The starting design was an antibody Fv with no well-defined position on its target, a bacterial four helix bundle protein, so none of its contacts could be assigned reliably. All structures and binding outcomes described here were predicted by computation, and none came from an assay.

Target sequence: MRSDELKSRTKKFAIDVIKLVGIFPNTKAADIIGRQLIKSSTSVGANYRSACRAQSRAHFISKLSIVLEETDESQYWLRLVLVLNLAKPSRIKTLINESGELMAIFISSIKTARKKT

Starting design: VH: QLQLQESGPGLVKPSETLTLTCTVSGGSVSNRIYYWVWIRQPPGKGLEWIGHIFAGELTKYNPSLKSRVTVSVDTSKNQFSLKLNSVAATDTALYYCARSHFGPGGSRLSIWGQGTLVTVSS VL: QSALTQPASVSGSPGQSITISCTGTSSDVGLLNYVSWYQQHPGKAPELMIYKVSKRPSGVSDRFSGSKSGNTASLTISGLQAEDEADYYCSSETFSGGFVFGGGTKLTVL

Here is the predicted structure of the unmutated complex.
Amino acid sequence: MRSDELKSRTKKFAIDVIKLVGIFPNTKAADIIGRQLIKSSTSVGANYRSACRAQSRAHFISKLSIVLEETDESQYWLRLVLVLNLAKPSRIKTLINESGELMAIFISSIKTARKKT
Amino acid sequence: QLQLQESGPGLVKPSETLTLTCTVSGGSVSNRIYYWVWIRQPPGKGLEWIGHIFAGELTKYNPSLKSRVTVSVDTSKNQFSLKLNSVAATDTALYYCARSHFGPGGSRLSIWGQGTLVTVSS
Amino acid sequence: QSALTQPASVSGSPGQSITISCTGTSSDVGLLNYVSWYQQHPGKAPELMIYKVSKRPSGVSDRFSGSKSGNTASLTISGLQAEDEADYYCSSETFSGGFVFGGGTKLTVL
């Protein structure tokens, strides 16, 4: 996958998460979970753009590892959203699946970058 | 104390469908924070994850078995089940049900059943 | 081939420390940040010893510890005792949302 495509895909992921949080019920738990989920999901795309500007292979791997951590954290919050029924299950499962696909891409990119040293 | 007990046939003919159930006692299969998991161990071999269901909604299956496997929950009986289609001799194994706690990493099988041996033979 | 590789066997004498390795061999298991370890005595179901790389469940002896370096997780048993003789399995979540077990390691106490 080309970097411009992945920049767009990670942006769409963040937008879709923000839209999902917008329909959460007005409770303290939903507010806290929604804030954490928005923070981690928007960080995925922001840190991916930073990784694309890395000046060395080692810096790229380091920055992409941060992207992977934020993606994993986003999936954790999405699974908690599912446990608590904060939105329609179908919408939550779609985003859980997308976060899994993104993690697979980032892990594969890290392993490829490590092999070329 | 939460306990898990597998039940089902000990002998299944090749090409038929294996159905196993896991009865949950001392807790509820409808508790959405847990994974309800099936694992098997062929004689003299290691552990193999078959599949699981999380929050009553999210199923995942071992890719090598994906087309043949279904995991489901029956909340009225407090059970979850494994269905494995088109069995062969290589499906002979000790079958375990287990529970994993929701958390980072997911791989935390703290409660196991005793296991039930299933032999595939004509 | 399992995506997690363990040595087939390890051995040690009472009172020694031993280490069992678990190495990720495919992209499916990537980070090993959530490795768990299971002990299985003959004829019994596996028991959880370590989760999330280094966390011990309540009731597990502090002689059992876990760590990770790079793509390899390790289970260390200090003060080895006869009852530690068993099969040990590592496990990890895959990035596709599933699980995988290592092939298992037989620990012999000499």
């Amino acid at each position: 996958m080309r970097s411009d495509e992945l920049k767009s895909r990670t942006k769409k992921f963040a937008i879709d998460v923000i839209k999902l949080v917008g329909i959460f019920p007005n409770t303290k738990a939903a507010d806290i979970i929604g804030r954490q989920l928005i923070k981690s999901s928007t960080s995925v795309g922001a840190n991916y753009r930073s990784a694309c500007r890395a000046q060395s292979r080692a810096h790229f791997i380091s920055k992409l590892s941060i992207v992977l951590e934020e993606t994993d954290e986003s999936q954790y919050w999405l699974r908690l959203v599912l446990v608590l029924n904060l939105a329609k299950p179908s919408r939550i499962k779609t985003l859980i699946n997308e976060s899994g696909e993104l993690m697979a891409i980032f892990i594969s990119s890290i392993k490829t970058a490590r092999k070329k040293t | 104390q939460l306990q898990l007990q597998e039940s089902g046939p000990g002998l299944v003919k090749p090409s038929e469908t294996l159905t196993l159930t896991c009865t949950v006692s001392g807790g509820s299969v409808s508790n959405r924070i847990y994974y309800w998991v099936w694992i098997r161990q062929p004689p003299g071999k290691g552990l193999e994850w078959i599949g699981h269901i999380f929050a009553g909604e999210l199923t995942k299956y071992n890719p090598s078995l994906k087309s043949r496997v279904t995991v489901s929950v029956d909340t009225s009986k407090n059970q979850f089940s494994l269905k494995l289609n088109s069995v062969a001799a290589t499906d002979t194994a000790l079958y375990y049900c287990a529970r994993s706690h929701f958390g980072p990493g997911g791989s935390r099988l703290s409660i196991w059943g005793q296991g039930t041996l299933v032999t595939v033979s004509s | 081939q399992s995506a997690l590789t363990q040595p087939a066997s390890v051995s040690g004498s009472p009172g020694q420390s031993i280490t069992i390795s678990c190495t990720g061999t495919s992209s499916d298991v990537g980070l090993l940040n959530y490795v768990s370890w299971y002990q299985q005595h003959p004829g019994k179901a596996p028991e959880l010893m370590i989760y999330k790389v280094s966390k011990r469940p309540s009731g597990v002896s502090d002689r059992f510890s876990g760590s990770k370096s790079g793509n390899t997780a390790s289970l260390t048993i200090s003060g080895l005792q006869a009852e530690d003789e068993a099969d040990y399995y590592c496990s990890s979540e895959t990035f596709s949302g599933g699980f995988v077990f290592g092939g298992g390691t037989k620990l012999t106490v000499l």

Residues marked VH or VL belong to the binder's heavy or light variable domain, numbered sequentially along each chain and not by an antibody scheme. Each variant was compared with the parent sequence, meaning the best design up to that point.

## Variant 1: VL S27W

VL S27, in CDR-L1, had no assignable contacts when it was exchanged for tryptophan. The replacement was predicted to be harmful and was dropped. The Fv's placement remained uncertain, so contacts could not explain the result.

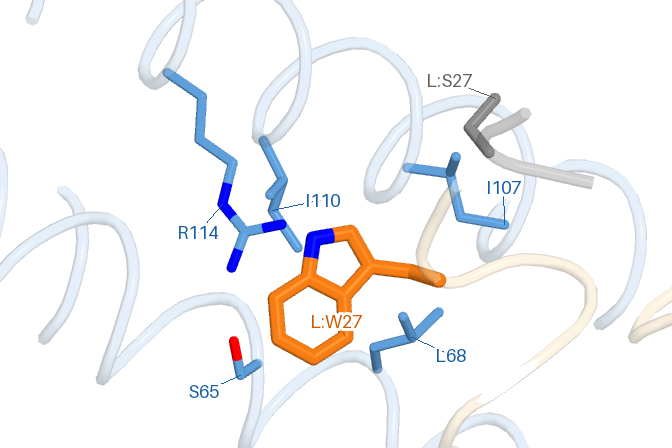
VL S27W near target L68, I107, I110 and R114, with the old side chain in gray, the new one in orange and target residues in blue. The close-ups each come from a single predicted structure, whose polar contacts are dashed; the text goes by what most predictions agree on, which may be fewer bonds.

## Variant 2: VH F102P

Proline replaced VH F102 in CDR-H3, whose partners were likewise unknown. This too was predicted to be harmful, and the starting design remained the parent sequence. No reliable pose emerged. Proline removes an aromatic ring and restricts the backbone, and either could have mattered.

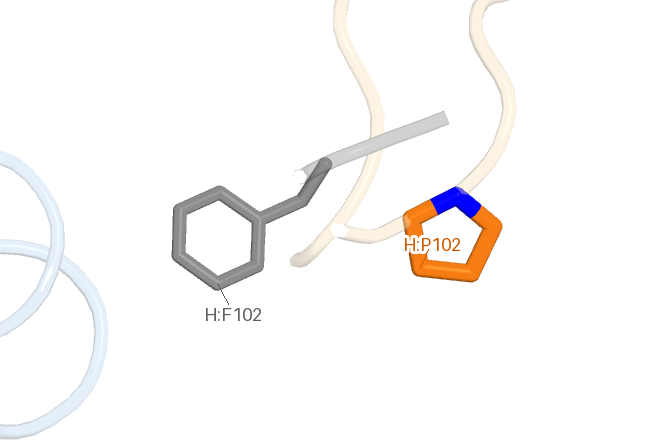
VH F102P, with no target residue close enough to be drawn.

## Variant 3: VL S96G

VL S96 in CDR-L3, also without assignable contacts, became glycine. The change was predicted to be highly advantageous, and this variant became the parent sequence.

The Fv now had a defined position, with VL G96 just grazing target D72, Q75 and M103. Such light contact suggests an indirect benefit: glycine may have relieved crowding or allowed a backbone turn that seated neighboring VL F95 against the helices.

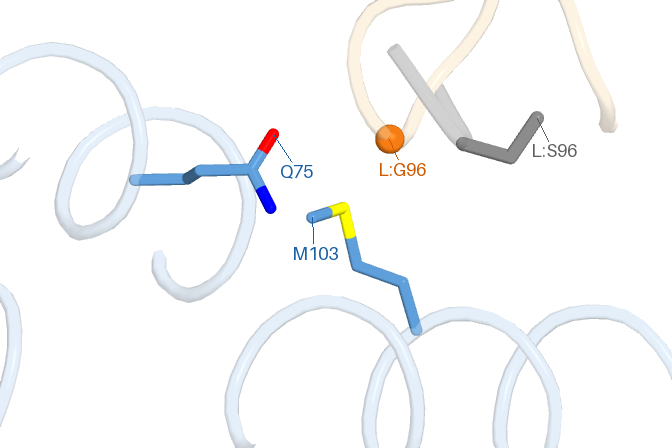
VL S96G beside target Q75 and M103.

## Variant 4: VL F95L

Leucine was substituted for VL F95, whose ring in CDR-L3 lay against target L68, E69, D72, M103 and I107. The replacement was predicted to be harmful, so phenylalanine stayed.

Leucine kept these contacts except target E69, while VL V29 picked up target L68 and I110. The added contacts apparently did not make up for the broad, flat surface of the ring.

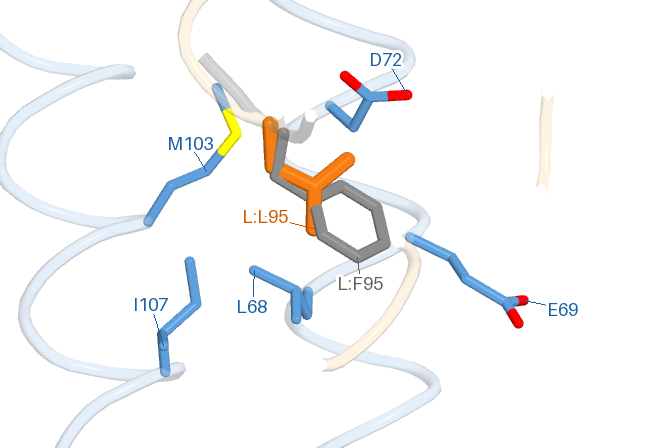
VL F95L among target L68, E69, D72, M103 and I107.

## Variant 5: VH F102I

In the parent sequence, VH F102 rested on target Y76, R79 and L80. Changing it to isoleucine was predicted to be severely damaging, and the variant was set aside.

The Fv could no longer be placed with confidence. Hydrophobicity alone seemed insufficient here, perhaps because a shorter, beta-branched side chain could not span the patch as a ring did.

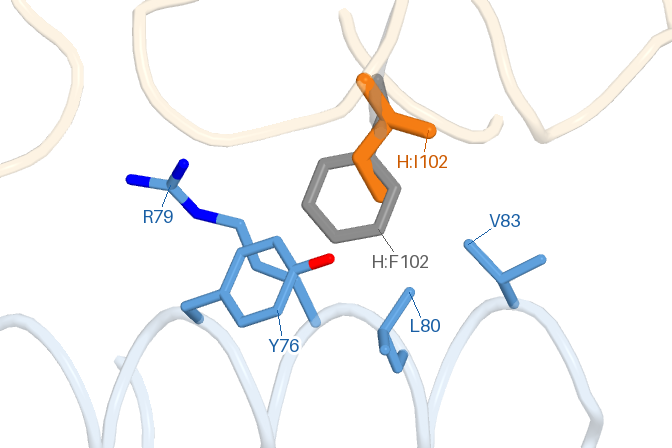
VH F102I with target Y76, R79, L80 and V83.

## Variant 6: VH F54R

Arginine took the place of VH F54, a CDR-H2 residue in contact with target R79 and V83. Predicted to be very harmful, the replacement was not kept.

The binding geometry became uncertain. A positive charge would probably be repelled by target R79 and poorly accommodated beside the nonpolar valine.

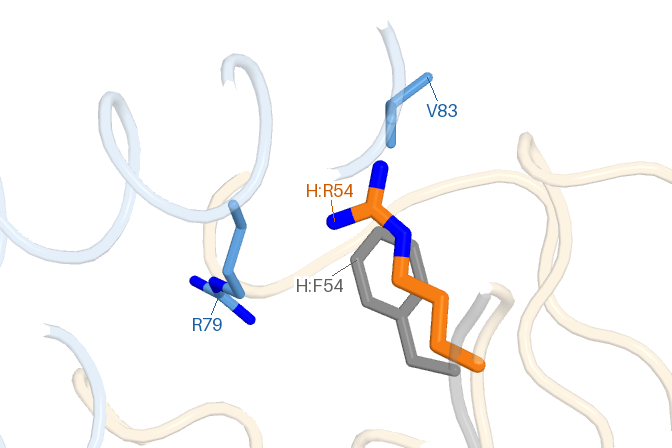
VH F54R next to target R79 and V83.

## Variant 7: VL F95Q

This variant put glutamine at VL F95, which spanned target L68, E69 and D72 on one helix and M103 and I107 on another. The effect was predicted to be strongly damaging, and the parent sequence stood.

No dependable contacts could be assigned. A flexible, polar amide was probably a poor cover for the hydrophobic part of this surface.

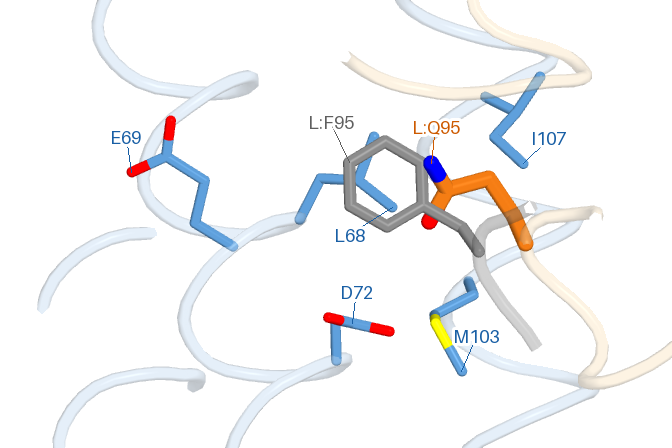
VL F95Q with target L68, E69, D72, M103 and I107.

## Variant 8: VH R32G

VH R32 in CDR-H1 hydrogen-bonded to the backbone of target L82 and V83 and to N85 in the following loop. Its replacement by glycine was predicted to be highly harmful and was discarded.

The model lost its defined pose. Arginine suits the exposed carbonyls at the end of a helix, and removing the side chain probably released that anchor. Glycine may also have loosened CDR-H1.

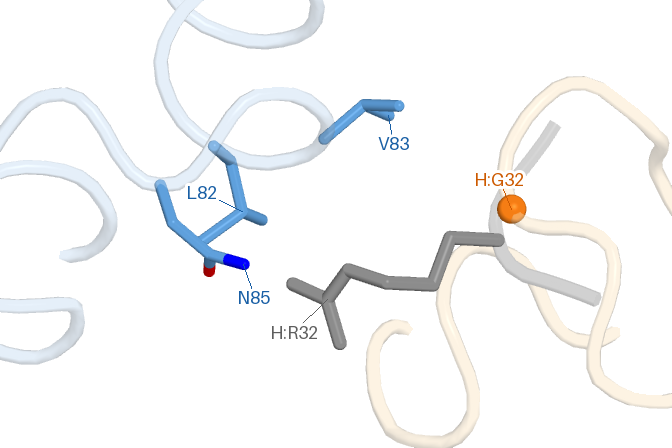
VH R32G near target L82, V83 and N85.

## Variant 9: VL F95N

Asparagine was tried at VL F95, over the patch formed by target L68, E69, D72, M103 and I107. It was predicted to be very damaging, and phenylalanine was retained.

As with glutamine, the Fv's position became unclear. Both amides cost more than leucine had, suggesting that the site needed nonpolar character first and benefited further from aromatic size.

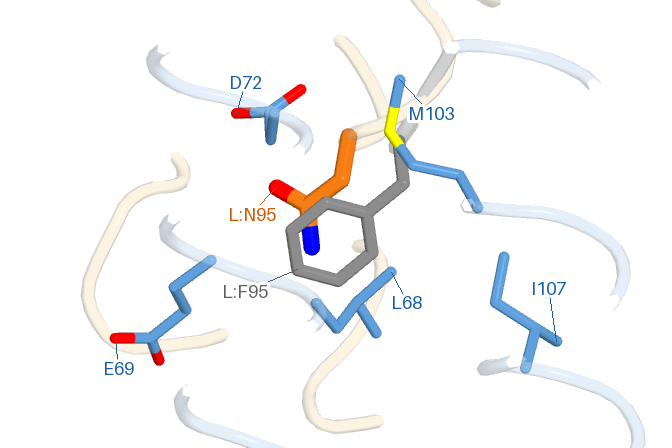
VL F95N beside target L68, E69, D72, M103 and I107.

## Variant 10: VH Y35D

VH Y35 in CDR-H1, which formed a hydrogen bond with target R79, was changed to aspartate. The replacement was predicted to be severely harmful and went no further.

There was no trustworthy pose to inspect. Aspartate can pair with arginine, but here it was probably too short to reach, and its charge may have been costly to bury.

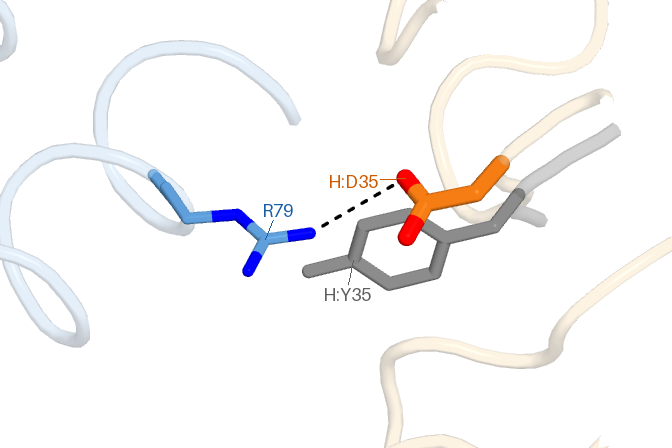
VH Y35D and target R79.

## Variant 11: VH F102N

Asparagine replaced the VH F102 ring that lay across target Y76, R79 and L80. This was predicted to be highly damaging, leaving the parent sequence unchanged.

The variant had no settled orientation. Together with the proline and isoleucine results, this pointed to a need for a large, flat side chain at this position in CDR-H3.

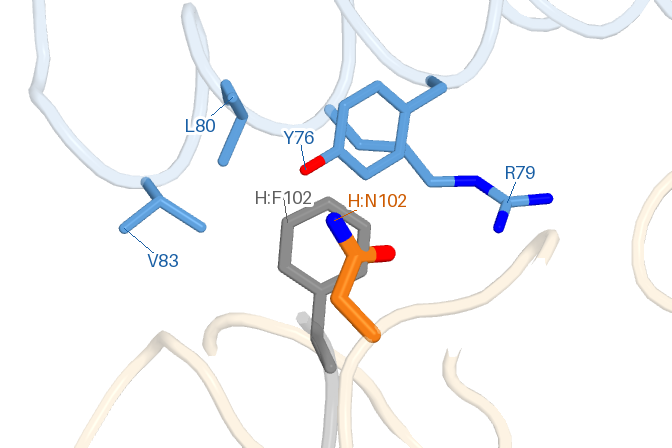
VH F102N among target Y76, R79, L80 and V83.

## Variant 12: VH Y35S

Serine was substituted for VH Y35, the hydrogen-bond partner of target R79. The change was predicted to be strongly harmful, so tyrosine stayed.

The Fv again lacked a reliable placement. Serine kept a hydroxyl but held it much closer to the backbone. As with aspartate, the likely loss was the reach and bulk of the tyrosine ring.

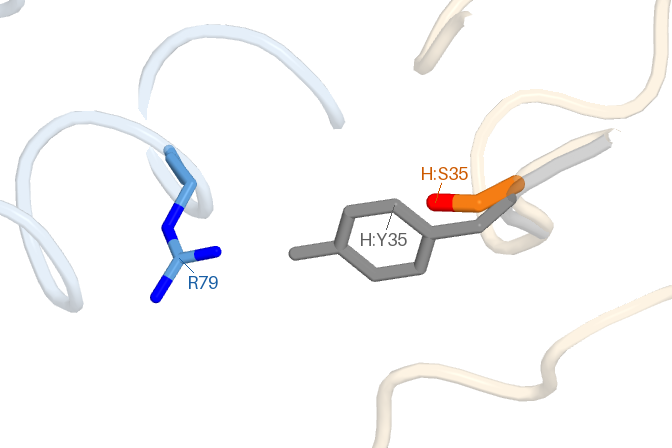
VH Y35S with target R79.

## Variant 13: VH L58D

VH L58 in CDR-H2 sat against target R79 and I96 and was replaced by aspartate. That exchange was predicted to be very damaging and was not carried forward.

The new contacts could not be determined. Leucine had probably used the aliphatic stem of target R79 together with I96 as a nonpolar surface, which a short carboxylate would suit poorly despite the nearby positive charge.

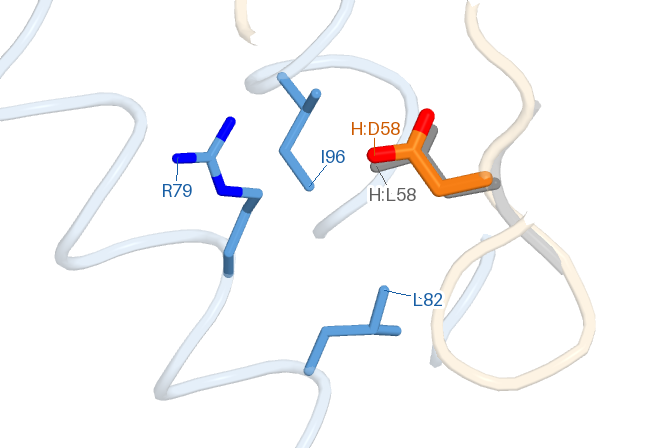
VH L58D near target R79, L82 and I96.

## Variant 14: VH F54L

Leucine took the place of VH F54, which touched target R79 and V83. The replacement was predicted to be very helpful, and it joined VL S96G in the parent sequence.

VH L54 kept both partners. Elsewhere, VH E57 and L58 gained contact with target L82, and VH F102 reached target V83, while VL F95 lost target M103. A smaller side chain that stayed nonpolar, unlike arginine, may have let the VH loops settle closer to the helix.

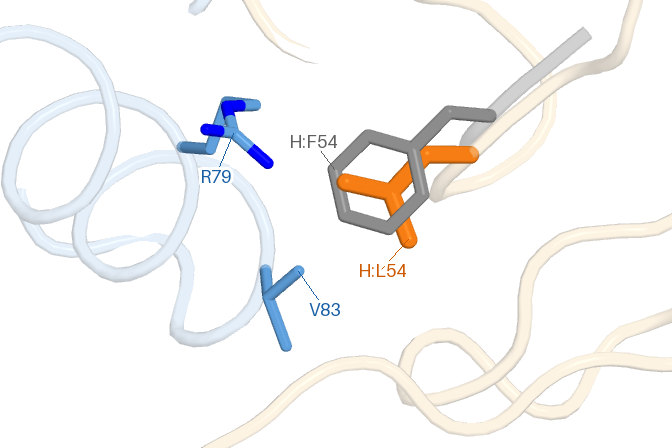
VH F54L next to target R79 and V83.

## Variant 15: VH R32L

Leucine was placed at VH R32, which had hydrogen bonds to target N85 and the backbone of target L82 and V83. The replacement was predicted to be severely damaging, and arginine was kept.

Confidence in the pose was lost. Neither leucine nor glycine can donate side-chain hydrogen bonds, so the shared outcome suggested that arginine's long reach and polar tip mattered more than bulk alone.

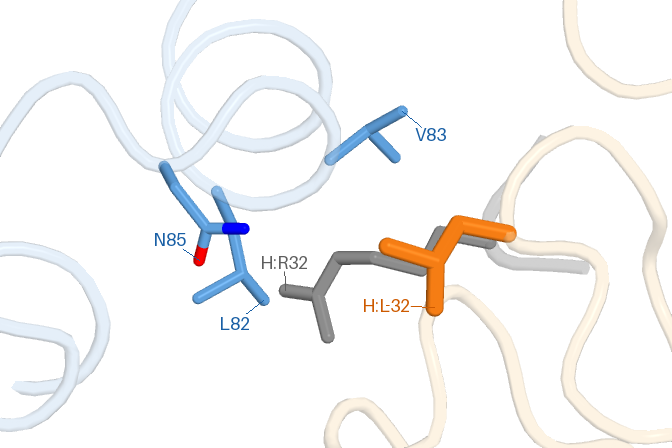
VH R32L beside target L82, V83 and N85.

## The resulting design and the target's preferences

The best design overall was variant 14, carrying VL S96G/VH F54L. Relative to the start, the pair was predicted to be highly advantageous, and the interface was modelled with confidence.

Final design: VH: QLQLQESGPGLVKPSETLTLTCTVSGGSVSNRIYYWVWIRQPPGKGLEWIGHILAGELTKYNPSLKSRVTVSVDTSKNQFSLKLNSVAATDTALYYCARSHFGPGGSRLSIWGQGTLVTVSS VL: QSALTQPASVSGSPGQSITISCTGTSSDVGLLNYVSWYQQHPGKAPELMIYKVSKRPSGVSDRFSGSKSGNTASLTISGLQAEDEADYYCSSETFGGGFVFGGGTKLTVL

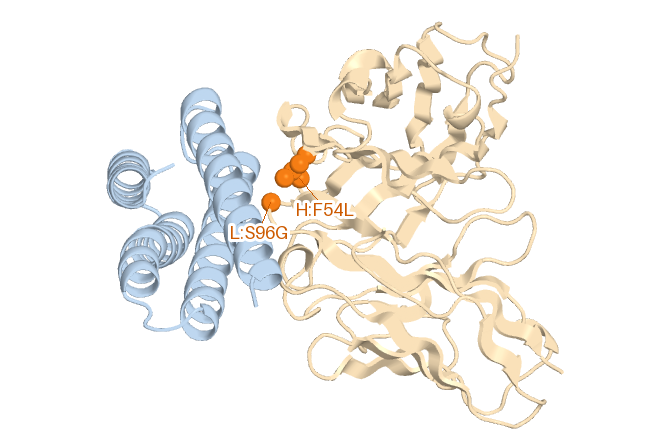
The whole final complex, with the target in pale blue, the binder in pale orange and the side chains that differ from the start as orange spheres.

On the VH side, the predictions favored a largely nonpolar grip on the target helix from Y76 to V83. Target R79 was central, met by VH L54, L58 and F102 through packing and by VH Y35 through a hydrogen bond. The preferred side chains were an aromatic ring at VH 102, leucine-sized hydrophobes at VH 54 and 58, and tyrosine at VH 35. Where that helix ended, the target favored a long hydrogen-bond donor, arginine, at VH 32.

On the VL side, the predictions favored phenylalanine at 95, against target L68, E69 and D72, followed by glycine at 96, whose backbone hydrogen-bonded to target D72 in the final model. Serine was preferred to bulky tryptophan at VL 27, which finally lay against target K111.

Salt bridges joined VH E57 to target K93 and VL D28 to target K111, while VL S26 hydrogen-bonded to target R114 and VH A55 touched target L82. These four binder positions were never varied, so their importance remained untested.

The predictions argued against introducing charge of either sign at the tested positions around target R79, against trading VH F102 or VL F95 for aliphatic or polar residues, and against shortening VH R32 or Y35. They favored smaller side chains only at VL 96 and VH 54, where the extra room plausibly helped neighboring residues fit the target.